# Fitting a minibinder to a DUF7684 protein

The binder covered a target surface made of an acidic helix, a neighboring aromatic patch, a strand and nearby loops. The target was a DUF7684 domain-containing protein from Pseudomonadota, and the binder had 75 residues.

Target sequence: MNYIQVKEQEALPSIEHLYPFKCLVIISENVSQVRQDEISMWLVKSGCVVMCAWGISCSSWDDSVDYACIEMFNYNQPPPERFVLTTWHENESLDEAMFFLKHLISHPEHNLENIILLHISSKNQSKEIIAKFENA

Starting binder: RELFLKAKEIVRERLSKSEAAKKGQKLSRELIESIVEEVRKAAGEELANFVRRHLKMANAAGPDATKHIAVPRSQ

The two are predicted to dock like this:
Amino acid sequence: MNYIQVKEQEALPSIEHLYPFKCLVIISENVSQVRQDEISMWLVKSGCVVMCAWGISCSSWDDSVDYACIEMFNYNQPPPERFVLTTWHENESLDEAMFFLKHLISHPEHNLENIILLHISSKNQSKEIIAKFENA
Amino acid sequence: RELFLKAKEIVRERLSKSEAAKKGQKLSRELIESIVEEVRKAAGEELANFVRRHLKMANAAGPDATKHIAVPRSQ
């Protein structure tokens, strides 16, 4: 499990070595649409195959990741092992979204052992978020 | 980008009315193909194929997955 904090203006780390991985995007604050699209493409290009979104405007993050997948493959069908399954989690707690990512969701083409907790925030809350995920 | 968002809206609207999706249950083949056809007419064949694959994968993705591609539920 990997905690990554991302905010409006910073370089995105290299995570391709974690392919294939599932990601919970925890949106604690908005970023610009340009940045949201950049992060979404970075996830897809890096090998994300499941993205669950929770938080502020989580449905728009579901949209931007789906769109990034479509754009990456130029509107052709991606290989099944590269298709990104997206979900969004409105009206539930972070604990419930963590439980879903950790225990319930699967990808038909992969055994997913690598997990990223991507925190969209100007504040680092790694201790709280990691502890919550470990108890989920 | 506009056609993509129209396709997503069609899917979300149709799934918000589905009892199976509200309960996180598997979507019938008939429902999937009905949604896909509506997307094809509004947004084209390639986006319809993307939608078909997404819905089929949600069916295979384990318990409750279809519930989280249909939200929000306004209840």

All structures and outcomes came from computer prediction, not measurement. Each design added mutations to the best binder so far, called the template, and was compared with it.

## 1. Positions 1 and 58

The first design changed R to N at position 1 and A to Q at position 58. Binder R1 had formed a salt bridge with target D37 and rested on target Y67; binder A58 had grazed target L85. The pair greatly hurt predicted binding. No reliable pose emerged, so neither the lost charge nor the added bulk could be singled out.

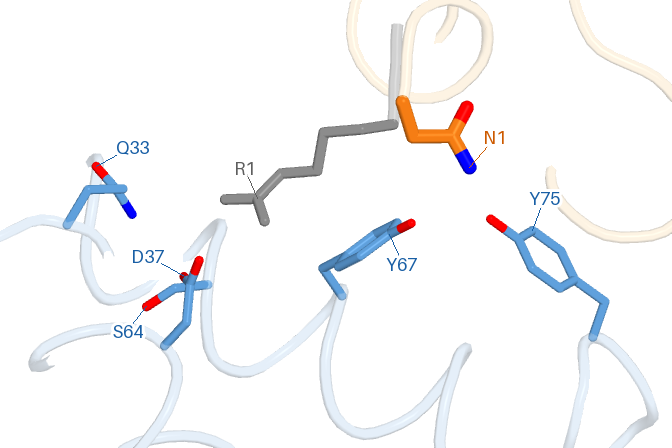
R to N at position 1, overlaid on the template's pose near target D37 and Y67, with the old side chain gray, the new one orange and target residues blue. Dashes in these pictures mark polar contacts in a single prediction; a bond that most other predictions lack is treated as absent in the text.

## 2. Positions 4 and 12

Next came F to M at position 4 and R to Q at position 12. Binder F4 had lain against target D63, D66, Y67 and I70, while R12 had bridged target D62 and D63, hydrogen-bonded to S59 and touched W88. Per the model, these mutations probably lowered affinity. M4 kept the same neighbors, but Q12 merely brushed W88, suggesting that the acidic helix needed the positive charge.

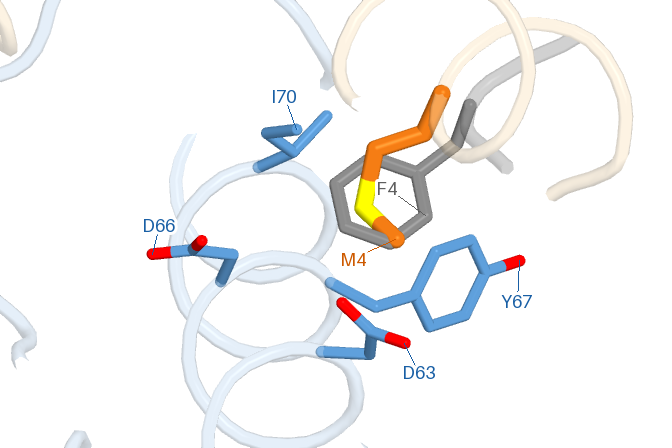
F to M at position 4, beside target D63, D66, Y67 and I70.

## 3. Positions 53 and 68

This design carried R to G at position 53 and H to S at position 68. Binder R53 had hydrogen-bonded to target Q77 and P78 and touched F83. Binder H68 had nestled among target T87, H89 and F100, hydrogen-bonding to H89 and, backbone to backbone, to W88. The result was likely a poorer binder than the template. Both smaller residues lost those bonds, plausibly loosening two sites at once.

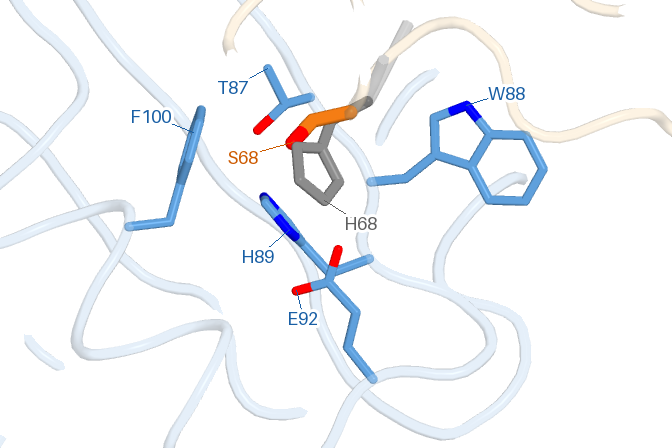
H to S at position 68, near target T87, W88, H89 and F100.

## 4. Positions 49 and 63

The mutations were N to D at position 49, which had skimmed target Q77, and P to E at position 63, which had leaned on target L104. Evaluated together, they hurt predicted binding. Binder D49 gained a backbone hydrogen bond to Q77, but E63 hardly reached target F100 and L104. A carboxylate probably suited these hydrophobic neighbors poorly.

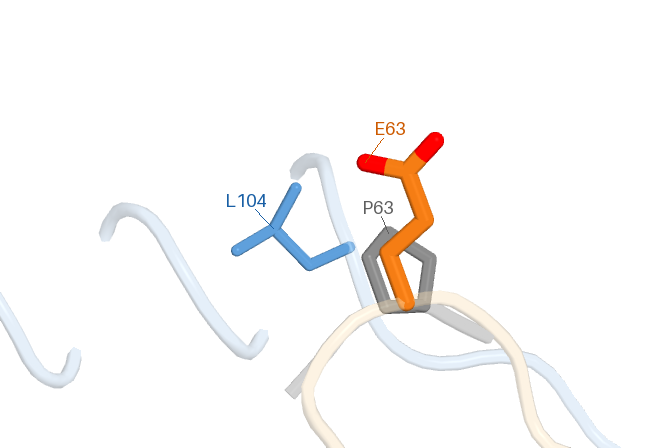
P to E at position 63, beside target L104.

## 5. Positions 49 and 50

Here N to S at position 49, by target Q77, accompanied F to M at position 50, whose ring had contacted target D66, I70 and F83. The model indicated much lower affinity. Binder S49 also bonded to Q77, while M50 kept I70 but traded D66 and F83 for target Y75 and N76. A flexible chain apparently could not replace the flat ring.

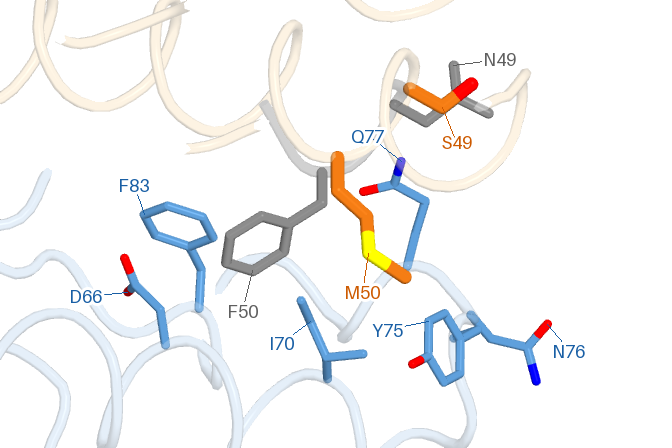
F to M at position 50 and N to S at position 49, near target I70, Y75, Q77 and F83.

## 6. Positions 8 and 46

This design changed K to H at position 8 and E to F at position 46. Binder K8 had made salt bridges with target D62, D63 and D66, and binder E46 had touched target Y75. It was likely a far poorer binder than the template. F46 spread over target I70 and Y75 through Q77, but H8 replaced the salt bridges with hydrogen bonds to D63 and D66. Shorter and mostly neutral, histidine probably matched the aspartates less well.

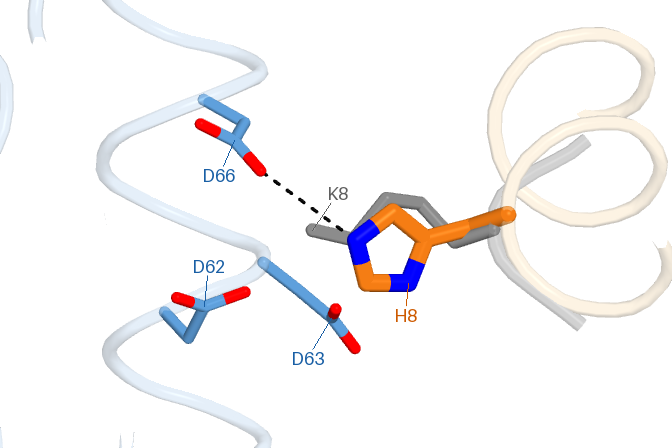
K to H at position 8, facing target D62, D63 and D66.

## 7. Positions 46 and 68

E to L at position 46, beside target Y75, was paired with H to T at position 68, which had bonded to target W88 and H89. The combination badly hurt predicted binding. Binder L46 scarcely touched Y75, and T68 lost both hydrogen bonds and its contact with target F100. As with serine, a short side chain seemed unable to fill this site.

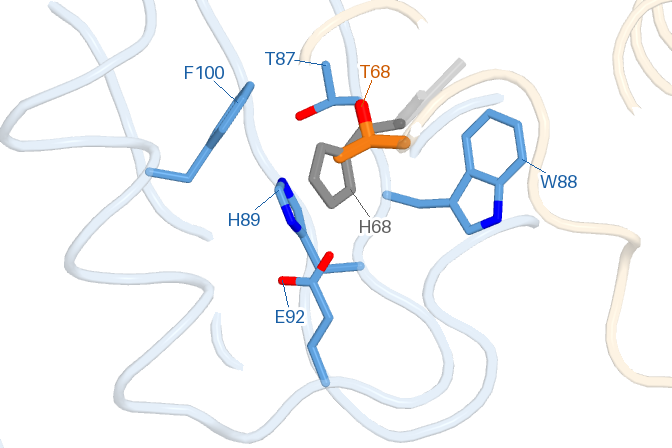
H to T at position 68, near target T87, W88, H89 and F100.

## 8. Positions 1 and 4

The mutations were R to Q at position 1, the partner of target D37, and F to R at position 4, which had covered target Y67 and I70. Per the model, affinity probably fell sharply, and no pose could be trusted. This had now followed both replacements of binder R1, although placing a charge against I70 could also have been responsible.

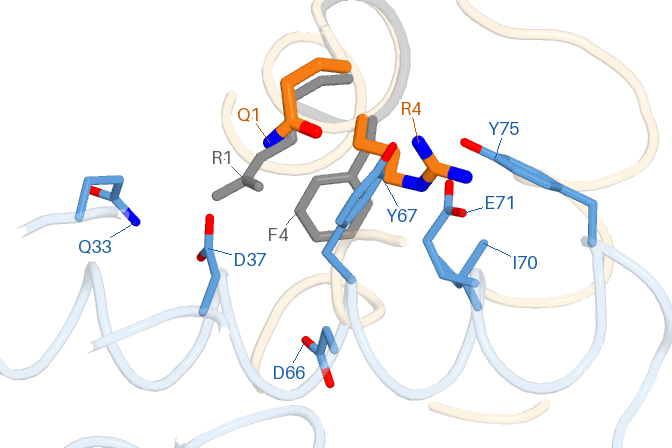
F to R at position 4 and R to Q at position 1, overlaid on the template's pose near target D37, Y67 and I70.

## 9. Positions 53 and 54

Next were R to Q at position 53, which had bonded to target Q77 and P78, and H to L at position 54, which had bonded to target T86 and touched F83. This was likely a better binder, and it became the template. Binder Q53 retained the hydrogen bond to the P78 backbone. L54 gave up T86 but stayed on F83, while binder F50 gained contacts with target C69 and P78. Improved hydrophobic packing may have outweighed the lost bonds.

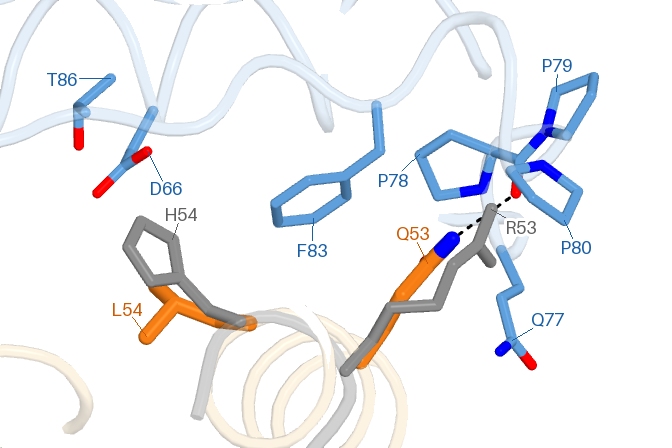
R to Q at position 53 and H to L at position 54, near target Q77, P78, F83 and T86.

## 10. Positions 53 and 68

Q to L at position 53, the partner of target P78, came with H to K at position 68, the partner of target W88 and H89. Together they hurt predicted binding. Binder L53 still packed but lost its hydrogen bond. K68 formed a salt bridge with target E92, which apparently did not make up for the hydrogen bonds lost at both positions.

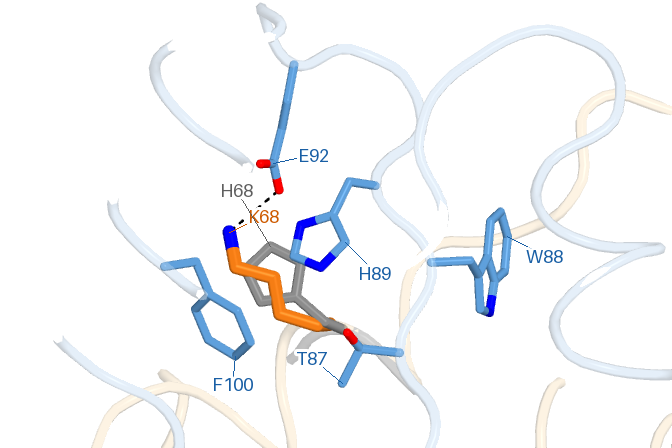
H to K at position 68, near target W88, H89, E92 and F100.

## 11. Positions 58 and 72

This design changed A to G at position 58, at the edge of target L85, and P to L at position 72, which had no consistent target contact. The model suggested lower affinity. Neither residue gained a partner, and binder F50 lost target C69 and P78. Glycine may have destabilized its helix, but the contacts left the cause unclear.

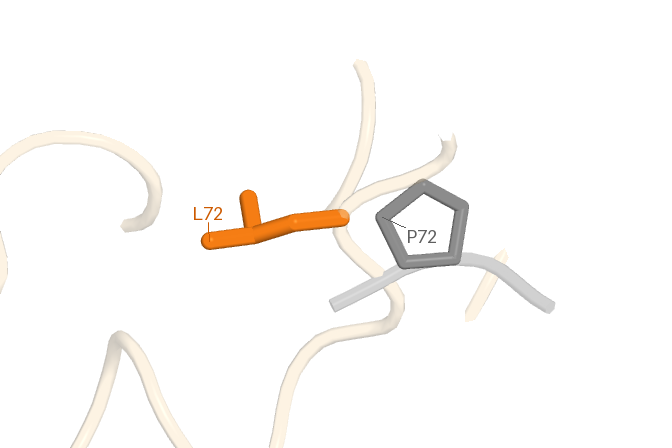
P to L at position 72, with no target residue close enough to show.

## 12. Positions 54 and 61

The mutations were L to Y at position 54, on target F83, and A to L at position 61, which had touched target L85 and hydrogen-bonded through its backbone to S106. The design was likely a much poorer binder than the template. Binder Y54 bonded to target T86, but L61 lost the S106 bonds while contacting L85 and I105. Its bulk probably held the backbones apart.

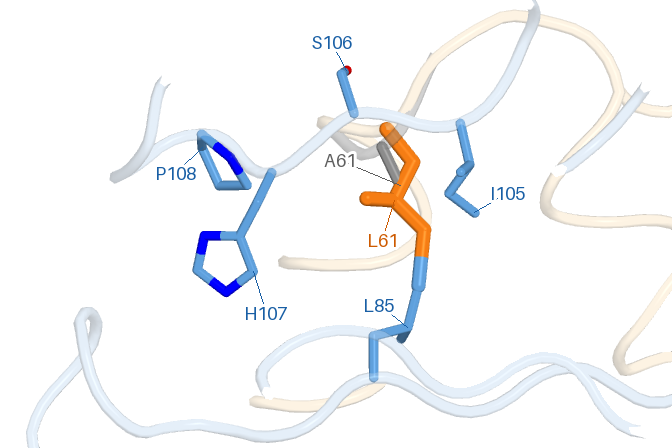
A to L at position 61, near target L85, I105 and S106.

## 13. Positions 5 and 23

L to Y at position 5, which had rested on target D63, was combined with K to R at position 23, which had no stable target contact. The pair helped predicted binding and entered the template. Binder Y5 still rested on D63 and R23 found no partner, so the contacts did not explain the gain.

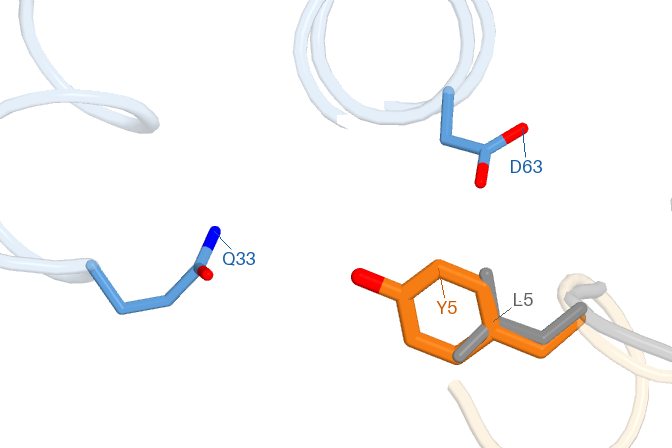
L to Y at position 5, near target Q33 and D63.

## 14. Positions 50 and 61

Here F to L at position 50, seated among target D66, C69, I70, P78 and F83, joined A to I at position 61, bonded to target S106. Per the model, affinity probably dropped steeply. Binder L50, like methionine earlier, left D66 and F83 for Y75. I61 touched more target residues but lost the S106 hydrogen bonds, again suggesting too much bulk.

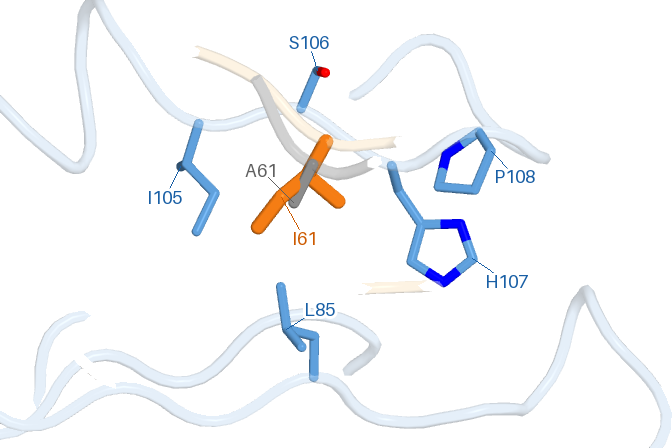
A to I at position 61, near target L85, I105, S106 and H107.

## 15. Positions 67 and 72

This design carried K to Y at position 67 and P to G at position 72, neither of which had consistently touched the target. It was likely a better binder and became the template. Binder Y67 made no lasting contact, and G72 only brushed target W88, which binder V71 no longer touched. Glycine might have relaxed the loop, but the contacts offered no clear explanation.

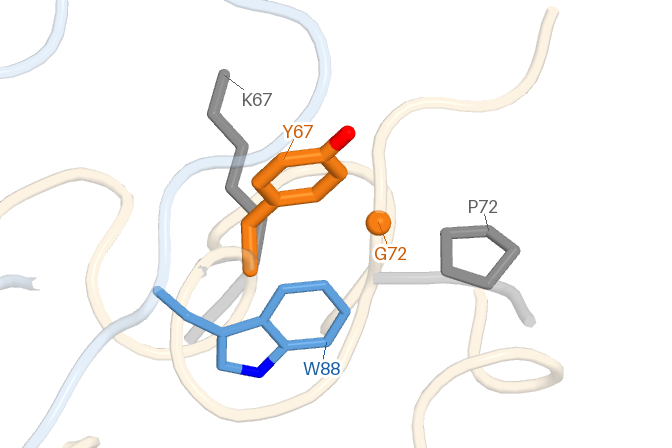
P to G at position 72 and K to Y at position 67, with the old binder overlaid on the new pose near target W88.

## 16. Positions 5 and 73

The mutations were Y to W at position 5, on target D63, and R to Y at position 73, which had touched target N91 and formed a salt bridge with E96. They severely hurt predicted binding. Binder W5 stayed on D63 and Y73 on N91, but the salt bridge vanished. That loss was a plausible cause, though tryptophan's size could have contributed.

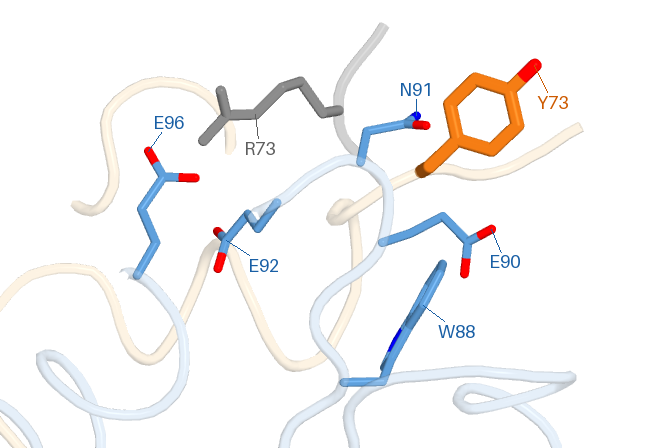
R to Y at position 73, near target N91, E92 and E96.

## What the predictions favored

Design 15 was the best overall, combining the mutations of designs 9, 13 and 15. It had a confidently modelled interface and was predicted to bind far better than the starting binder.

Final binder: RELFYKAKEIVRERLSKSEAAKRGQKLSRELIESIVEEVRKAAGEELANFVRQLLKMANAAGPDATYHIAVGRSQ

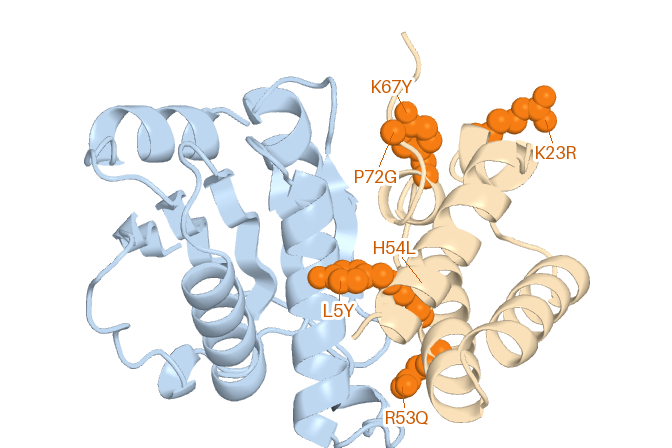
The final complex, with the target pale blue, the binder pale orange and side chains that differ from the start as orange spheres.

Because mutations came in pairs, each position's preference remained an inference. The predictions favored long, positive side chains at binder positions 1, 8, 12 and 73, facing target D37, D62, D63, D66 and E96. They favored phenylalanine at binder positions 4 and 50 around target I70, with binder Q53 bonding to target P78 and binder L54 and M57 covering target F83. Histidine at binder position 68 suited target W88 and H89, and a small alanine at position 61 allowed backbone bonding to target S106.

The predictions argued against neutralizing those positive charges, removing the ring at position 50, enlarging position 61, replacing H68 or putting an acid at position 63, even when new contacts appeared in exchange.